# Designing a minibinder against S-ribosylhomocysteine lyase

A methionine, the very first residue of the chain, marked this site on S-ribosylhomocysteine lyase from Clostridium botulinum. Long, flexible and hydrophobic, it lay against several side chains of a 65-residue minibinder. All structures and changes in binding described here came from computational prediction, with no laboratory measurement.

Target sequence: MINLEKAGWNCEDVGNIDHRNVKAPYIRMINYNEGENGDVVFSYDLRLTQPNSRYMDTKVLHSLEHFMLVGFQKYFDKKFVSVSPMGCQTGFYLIIINEYNFEIISEKFKKVLEEILEADSVPLSTEITCGQANHHTLKEVKELVGEILKEEKNWKNVM

Starting binder: SYFPGYRGLSDRELLRYLADLYKESGMTPKEFVKSFASKEMPDLSEEDRHLLYQNFLVYIKKNGV

Backbone model:
């Protein structure tokens, strides 16, 4: 049994949500799965633009994915599984093993975003490391990251 | 198991059992857990009742109940 509220989550925000009732940006727990040996995989909704109102351009989405891939691998290390864009282009799925404290997730997300503001280039953007090496943007990603960081106090507030 | 020995069920089996009863109850998830715990697990603390509710809510949302 996991005490979600003690970990900083509103359990009412877990699972399916009415996307008309949310306020982006936020960090939300979607669900979790316990393996046979006691490891737990957690799925997170990193919602960055307002559902049904605004979506990220594909260059923004792609470059931000690269930054998050590198940044979350660094800060979560062995606990990091993946980060993937949502098909609706409003956010990312973050998959983590054995970490579910909101403040830890939130602080590491903040660090990744702050590093983006200081970056001179998009990582892993060569024809060897990327399937569309020229399909990136830095300026527009930094503009969006700045907007998201201004709302940090509200990242816990999904609805 | 955190709720040891309720009818010999593991925590996962308990949540599944509650979900099956909940489907027929006509209650909200919060109302259902409060009613069930008061009747069937009267010795649970308020903290443990709330823990049961949180895990039940996650279980039913994940399993489409």
């Amino acid at each position: 049994m996991i005490n979600l509220e003690k970990a900083g989550w509103n359990c009412e925000d877990v699972g399916n949500i009415d996307h008309r009732n949310v306020k982006a940006p936020y960090i939300r727990m979607i669900n979790y799965n316990e393996g046979e040996n006691g490891d737990v995989v957690f799925s997170y909704d990193l919602r960055l633009t307002q559902p049904n109102s605004r979506y990220m351009d594909t260059k923004v989405l792609h470059s931000l994915e690269h930054f998050m891939l590198v940044g979350f691998q660094k800060y979560f290390d062995k606990k990091f599984v993946s980060v993937s864009p949502m098909g609706c282009q409003t956010g990312f799925y973050l998959i983590i093993i054995n970490e579910y404290n909101f403040e830890i997730i939130s602080e590491k997300f903040k660090k990744v975003l702050e590093e983006i503001l200081e970056a001179d280039s998009v990582p892993l953007s060569t024809e060897i490391t990327c399937g569309q090496a020229n399909h990136h943007t830095l300026k527009e990603v930094k503009e969006l990251v700045g907007e998201i960081l201004k709302e940090e106090k509200n990242w816990k507030n999904v609805m | 198991s955190y709720f040891p020995g309720y009818r010999g069920l593991s925590d996962r089996e308990l949540l599944r059992y509650l979900a099956d009863l909940y489907k027929e109850s006509g209650m909200t998830p919060k109302e259902f857990v409060k009613s069930f715990a008061s009747k069937e697990m009267p010795d649970l603390s308020e903290e443990d009742r709330h823990l049961l509710y949180q895990n039940f809510l996650v279980y039913i949302k994940k399993n489409g109940v």

The binder's Y2, F3, D11, L15, L51 and N55 surrounded that methionine, the target's M1. Binder helix 3 supplied most of the other contacts, running along the target's first loop and helices to the loop at V14 and the strand at Y32.

A script chose the swaps, all in the binder. Each variant was built from and compared with the parent, the best design up to that point.

## 1. S10->T and K62->D

With S10->T and K62->D, the binder was predicted to bind worse, and neither swap was kept. K62, on helix 3, had hydrogen-bonded to the target's N33 and the backbone of its Y32. The shorter aspartate bonded to target N31 instead. Loop position 10 had no lasting contact either way, so the altered bonds were a plausible cause, though the pairing left that open.

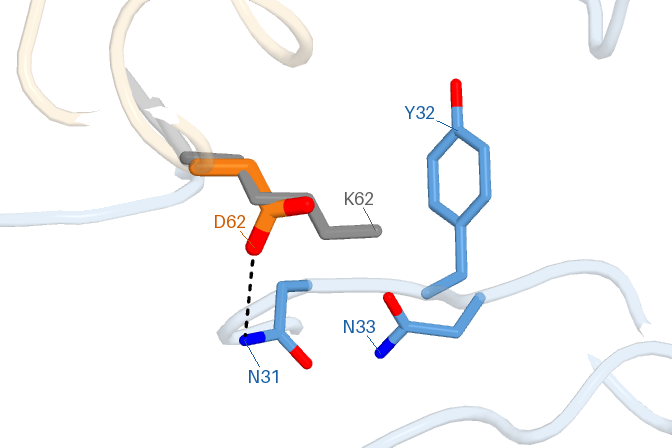
K62->D beside target N31, Y32 and N33, with the old side chain gray, the new one orange and the target's residues blue. Each close-up shows one of several predicted models, with close polar atoms joined by dashes; the text counts only contacts that most of the models share.

## 2. V58->I

The predicted effect of V58->I was negative. On helix 3, valine had rested against the target's V14 and Y32. Isoleucine kept both and also reached target L4, but binder K61 lost its contact with target G15. The extra methyl group may have nudged the helix out of place, and valine stayed.

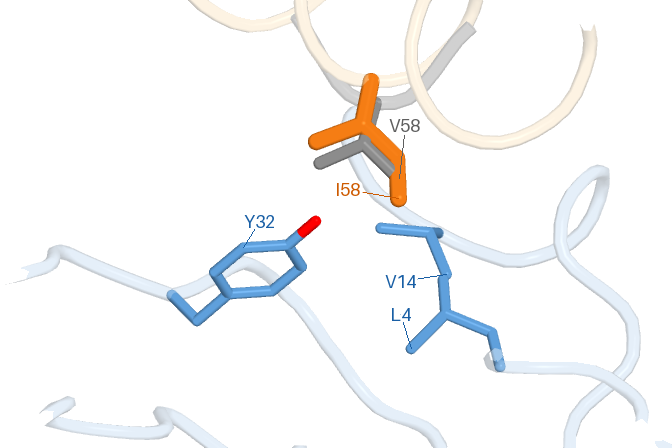
V58->I with target L4, V14 and Y32.

## 3. N55->G and L57->D

This variant combined N55->G with L57->D and was predicted to bind far worse. N55 had touched the target's M1 and hydrogen-bonded to its I2 backbone and Y32, while L57 lay against target C11 and E12. The new complex was too uncertain to interpret. Glycine removed a bonding side chain and tends to weaken helices, and aspartate would put a negative charge near E12, so either could have been responsible.

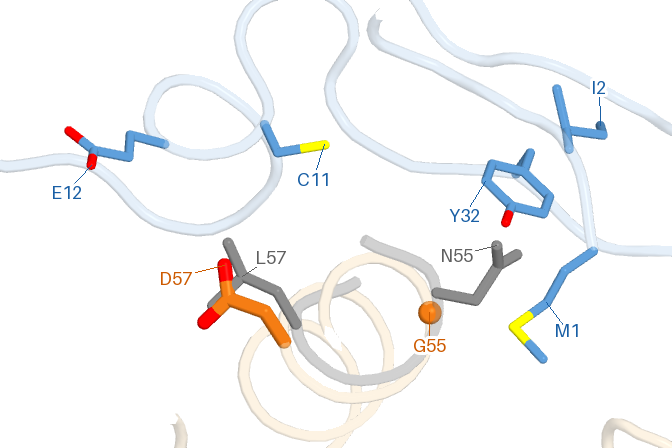
N55->G and L57->D with target M1, I2, C11, E12 and Y32.

## 4. Q54->H

Q54->H alone had a large negative predicted effect. From the middle of helix 3, glutamine had hydrogen-bonded to the target's N3 and the backbone of L4 and E5, while lying against E5 and C11. With histidine, the binder could not be placed reliably. A rigid ring probably could not reproduce the reach and bonding geometry of the flexible amide.

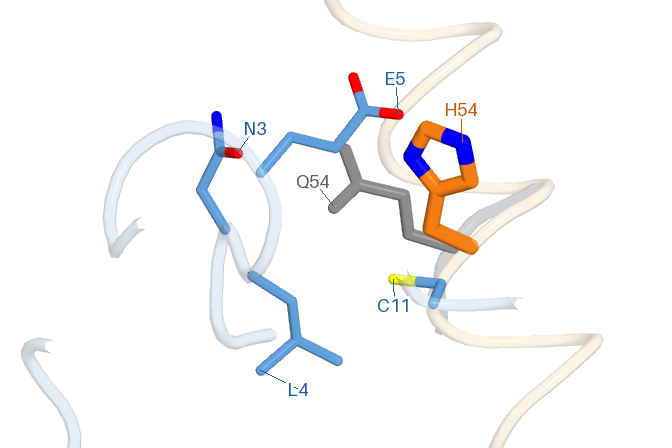
Q54->H with target N3, L4, E5 and C11.

## 5. F3->L and L51->D

The binder carrying F3->L and L51->D was predicted to bind much worse. F3, in the opening loop, and L51, on helix 3, had both pressed against the target's M1, and L51 also met target N3. No dependable arrangement emerged. A charge beside the methionine's greasy side chain seemed the harsher change, but the loss of the aromatic ring could also have mattered.

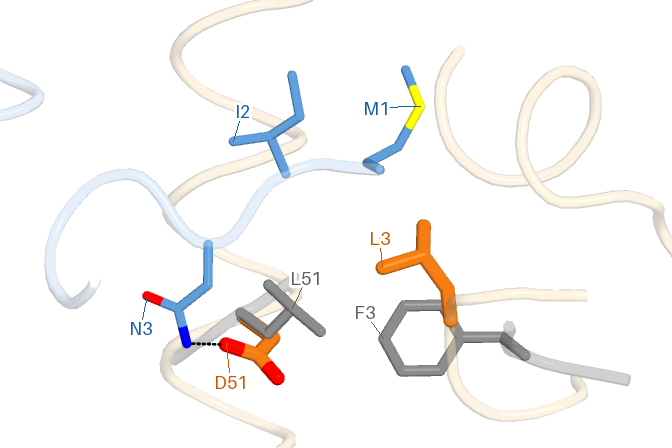
L51->D and F3->L with target M1, I2 and N3.

## 6. K30->V and Q54->A

For K30->V with Q54->A, the predicted effect was strongly negative, and the binder's position became uncertain. K30, on helix 2, had made no regular contact with the target. Alanine at 54 could form none of glutamine's side-chain hydrogen bonds to target N3, L4 and E5, making it the likelier cause.

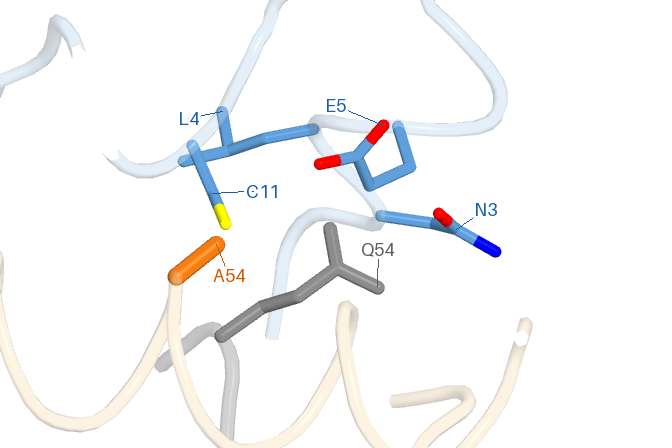
Q54->A with target N3, L4, E5 and C11.

## 7. V58->T

V58->T was predicted to bind worse and gave no trustworthy complex. Threonine is close to valine in shape, but would present a hydroxyl where a methyl had faced the target's V14 and Y32. Taken with the isoleucine result, this suggested that the spot preferred a side chain both small and nonpolar.

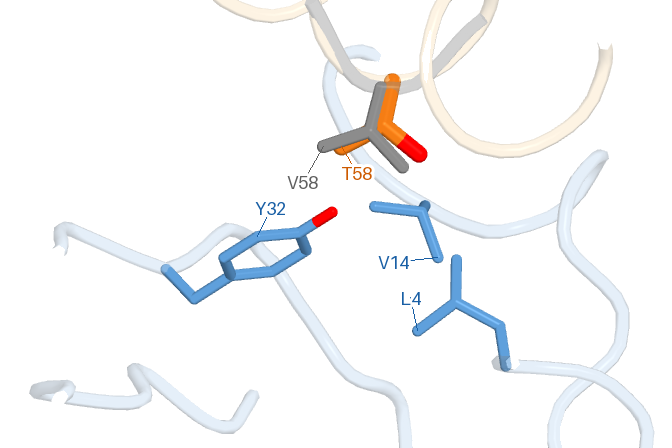
V58->T with target L4, V14 and Y32.

## 8. R7->N and L51->I

Together, R7->N and L51->I had a positive predicted effect, and this variant became the parent. Loop position 7 stayed clear of the target. Leucine at 51 had touched target M1 and N3, whereas isoleucine kept only N3 in this model. Nearby, binder L52 now met target M1, Q54 met L4 and V58 met N31. The differently branched side chain may have let helix 3 settle more closely, although neither swap was tested alone.

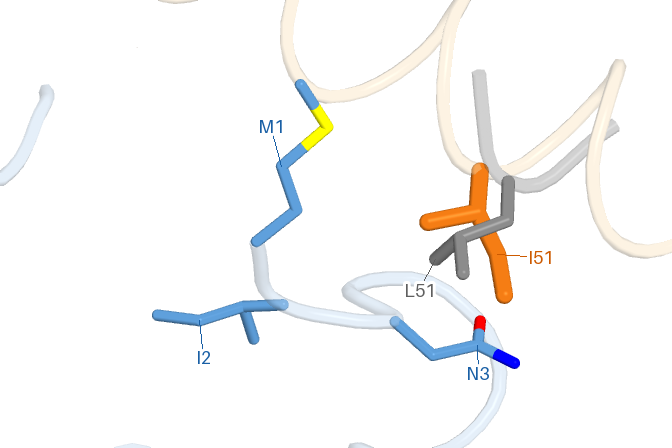
L51->I with target M1, I2 and N3.

## 9. I51->L and K61->L

Pairing I51->L with K61->L gave a variant predicted to bind far worse, with no well-defined placement. K61, late in helix 3, had hydrogen-bonded to the backbone of the target's E12 and V14 and lain against V14 and G15. Leucine has no amino group for such bonds. Since position 51 only returned to its starting residue, which had supported a defined complex, suspicion fell mainly on losing the lysine.

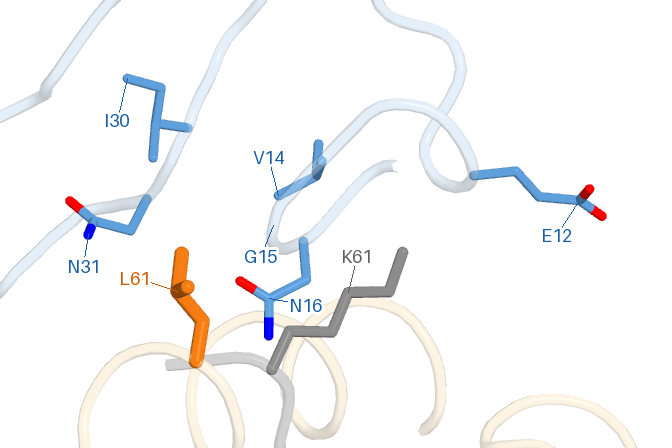
K61->L with target E12, V14, G15, N16, I30 and N31.

## 10. Q54->M and N55->W

The predicted effect of Q54->M plus N55->W was large and negative. These neighboring amides had hydrogen-bonded to the target's I2, N3, L4, E5 and Y32. Methionine has about the reach of glutamine but lacks its polar tip, and tryptophan is far bulkier than asparagine. Lost bonds, crowding or both could explain the result, but the modelled complex was too doubtful to tell.

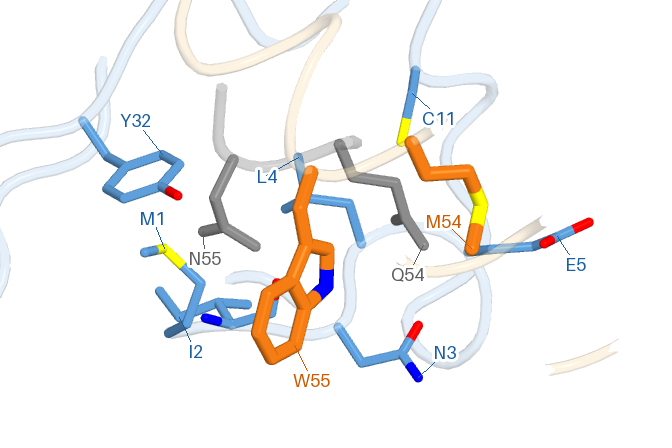
Q54->M and N55->W with target M1, I2, N3, L4, E5, C11 and Y32.

## 11. E47->H and Q54->W

With E47->H and Q54->W, the binder was predicted to bind much worse and found no convincing position. E47, early in helix 3, had only grazed the target's N3, whereas Q54 fitted closely against target N3, L4, E5 and C11. Tryptophan there probably failed as histidine, alanine and methionine seemed to, by lacking an amide that could make the same bonds.

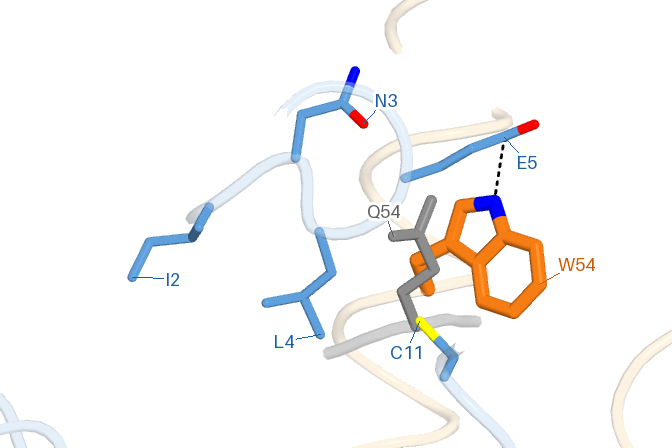
Q54->W with target I2, N3, L4, E5 and C11.

## 12. K62->D

On its own, K62->D was predicted to bind better, and it was carried forward. Lysine had touched the target's N31 and hydrogen-bonded to N33. Aspartate lay against target G15 and N16 and bonded to the N16 backbone, a natural role for a carboxylate beside an exposed loop.

The rest of the interface shifted too. Binder E47 gained a hydrogen bond to target N3, and S1 gained one to the M1 backbone. Binder Y2, Y53 and L57 lost their hold on target M1, E12 and C11, respectively, and D11 came near the like-charged target E34. In variant 1, the same swap had a different parent, came with S10->T and bonded to target N31, so its value appeared to depend on context.

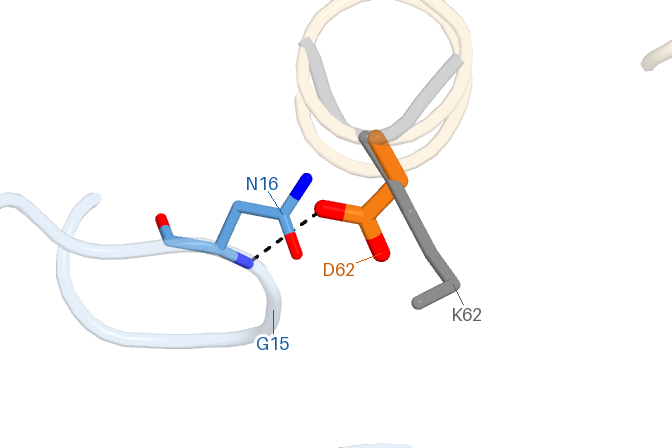
K62->D with target G15 and N16, the old binder overlaid on the new pose.

## 13. D11->Q and L15->G

D11->Q with L15->G had a strongly negative predicted effect and left the complex unresolved. Both helix 1 residues had rested on the target's M1, and D11 also hydrogen-bonded to its backbone. Glutamine would have removed the repulsion from target E34, but any such relief was outweighed. Glycine probably opened a gap beside the methionine and loosened the helix, though the aspartate's bond may also have been missed.

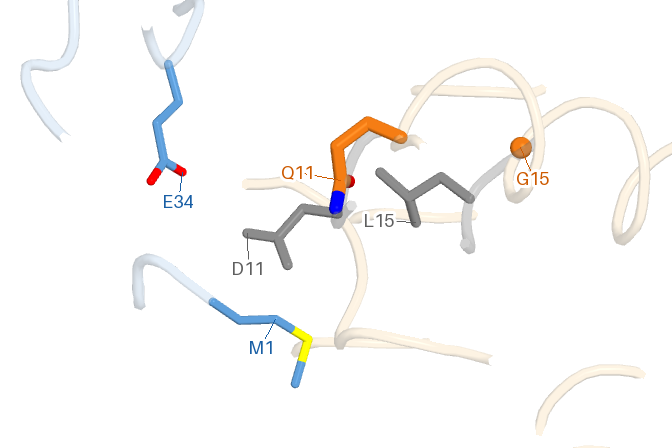
D11->Q and L15->G with target M1 and E34.

## 14. K61->N

The K61->N variant was predicted to bind far worse. Lysine had hydrogen-bonded to the backbone of the target's E12, V14 and N16, while asparagine merely touched G15. Binder S1 and E47 also lost their bonds to target M1 and N3. Renewed contacts from binder Y2, L57 and V58 did not compensate. Polarity alone seemed insufficient here: like leucine, asparagine lacked the long reach and charged tip that suit backbone carbonyls.

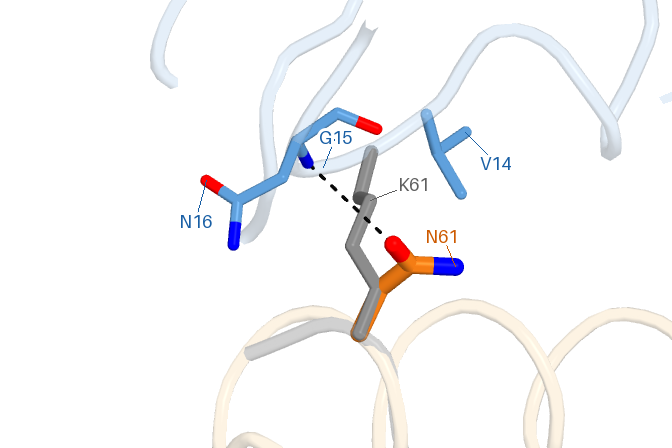
K61->N with target V14, G15 and N16, the old binder overlaid on the new pose.

## 15. Y2->K and L57->F

The predicted effect of Y2->K with L57->F was positive, and both swaps entered the parent. Leucine at 57 had by now only brushed the target's C11, whereas phenylalanine lay against both C11 and E12. Position 2 had no persistent contact before or after, and binder S1 lost its bond to the target's M1 backbone. The broader ring plausibly filled a gap along helix 3, but its contribution was not isolated.

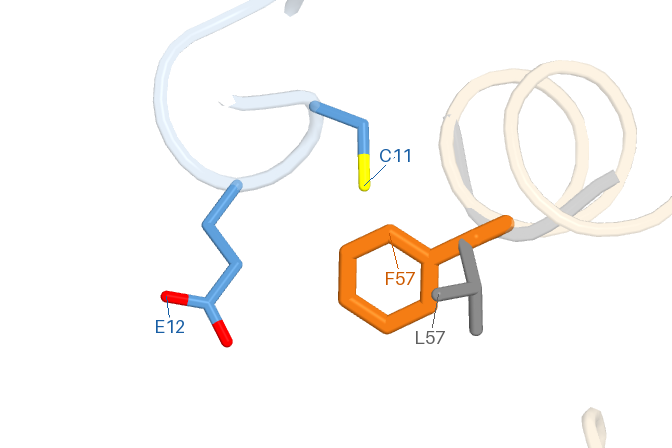
L57->F with target C11 and E12.

## 16. L21->K and I60->T

With L21->K and I60->T, predicted binding was about the same, so the parent stood. Neither position, on helix 1 and helix 3 respectively, engaged the target before or after. Binder K61 traded its close contact with target N16 for a backbone hydrogen bond, with no evident net effect.

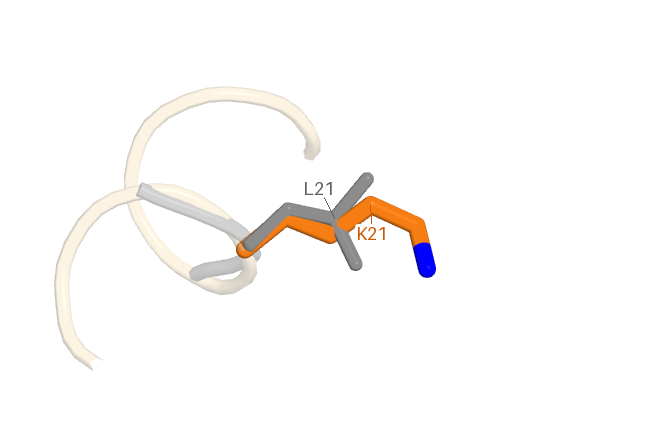
L21->K, with no target residue near enough to be drawn.

## 17. S10->T and E24->D

The predicted effect of S10->T and E24->D was neutral, and neither was retained. Both were conservative swaps away from the target, in a loop and on helix 1. This made S10->T alone a less likely explanation for variant 1, although the parent had changed since then.

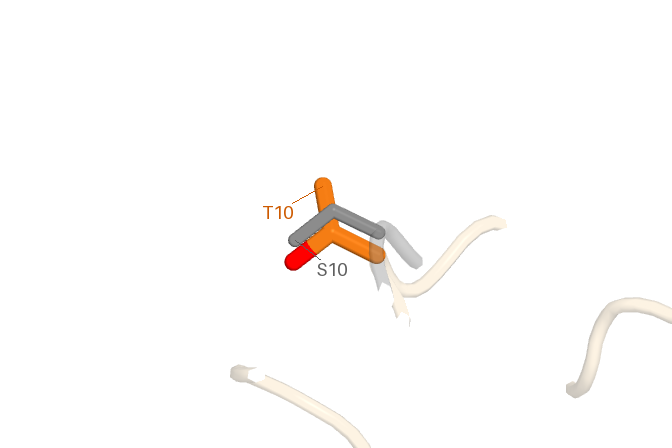
S10->T, with no target residue within drawing range.

## The best design

Variant 15 was the best overall, carrying Y2->K, R7->N, L51->I, L57->F and K62->D. It was predicted to bind far better than the starting binder, with a confidently modelled interface.

Final binder: SKFPGYNGLSDRELLRYLADLYKESGMTPKEFVKSFASKEMPDLSEEDRHILYQNFFVYIKDNGV

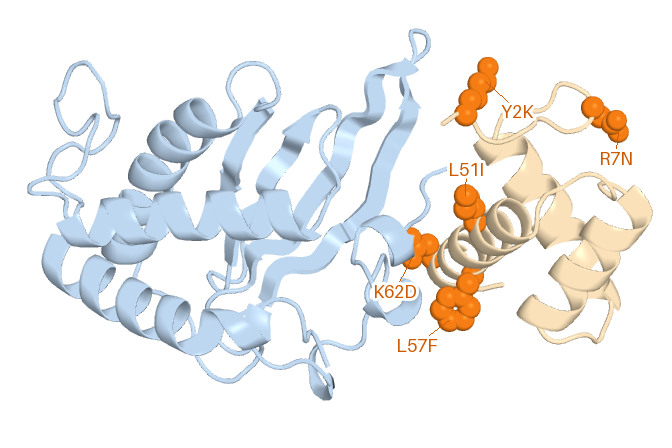
The whole final complex, with the target pale blue, the binder pale orange and side chains that differ from the start as orange spheres.

## What this target wants

The predictions favored a binder that held the target's exposed backbone with well-placed polar side chains. The clearest needs were glutamine at 54, bonding to target N3, L4 and E5, and lysine at 61, reaching the backbone of target E12, V14 and N16. Each suffered a large predicted loss when replaced alone. Aspartate at 62 helped when it could meet the target's N16 backbone. Binder N55 bridged target I2 and Y32, E47 engaged N3 and formed a salt bridge with K6, and H50 bonded to E5, though none of these was tested singly.

The favored design also enclosed target M1 with the nonpolar F3, L15, I51 and L52, alongside D11 and N55. Near target C11 and V14, the predictions preferred a small nonpolar valine at 58. Phenylalanine at 57, like isoleucine at 51, arrived in a successful pair of swaps.

The predictions argued against replacing Q54 or K61, and against extra bulk or polarity at 58. Paired swaps also warned against aspartate at 51 or 57, glycine at 15 or 55, and tryptophan at 55.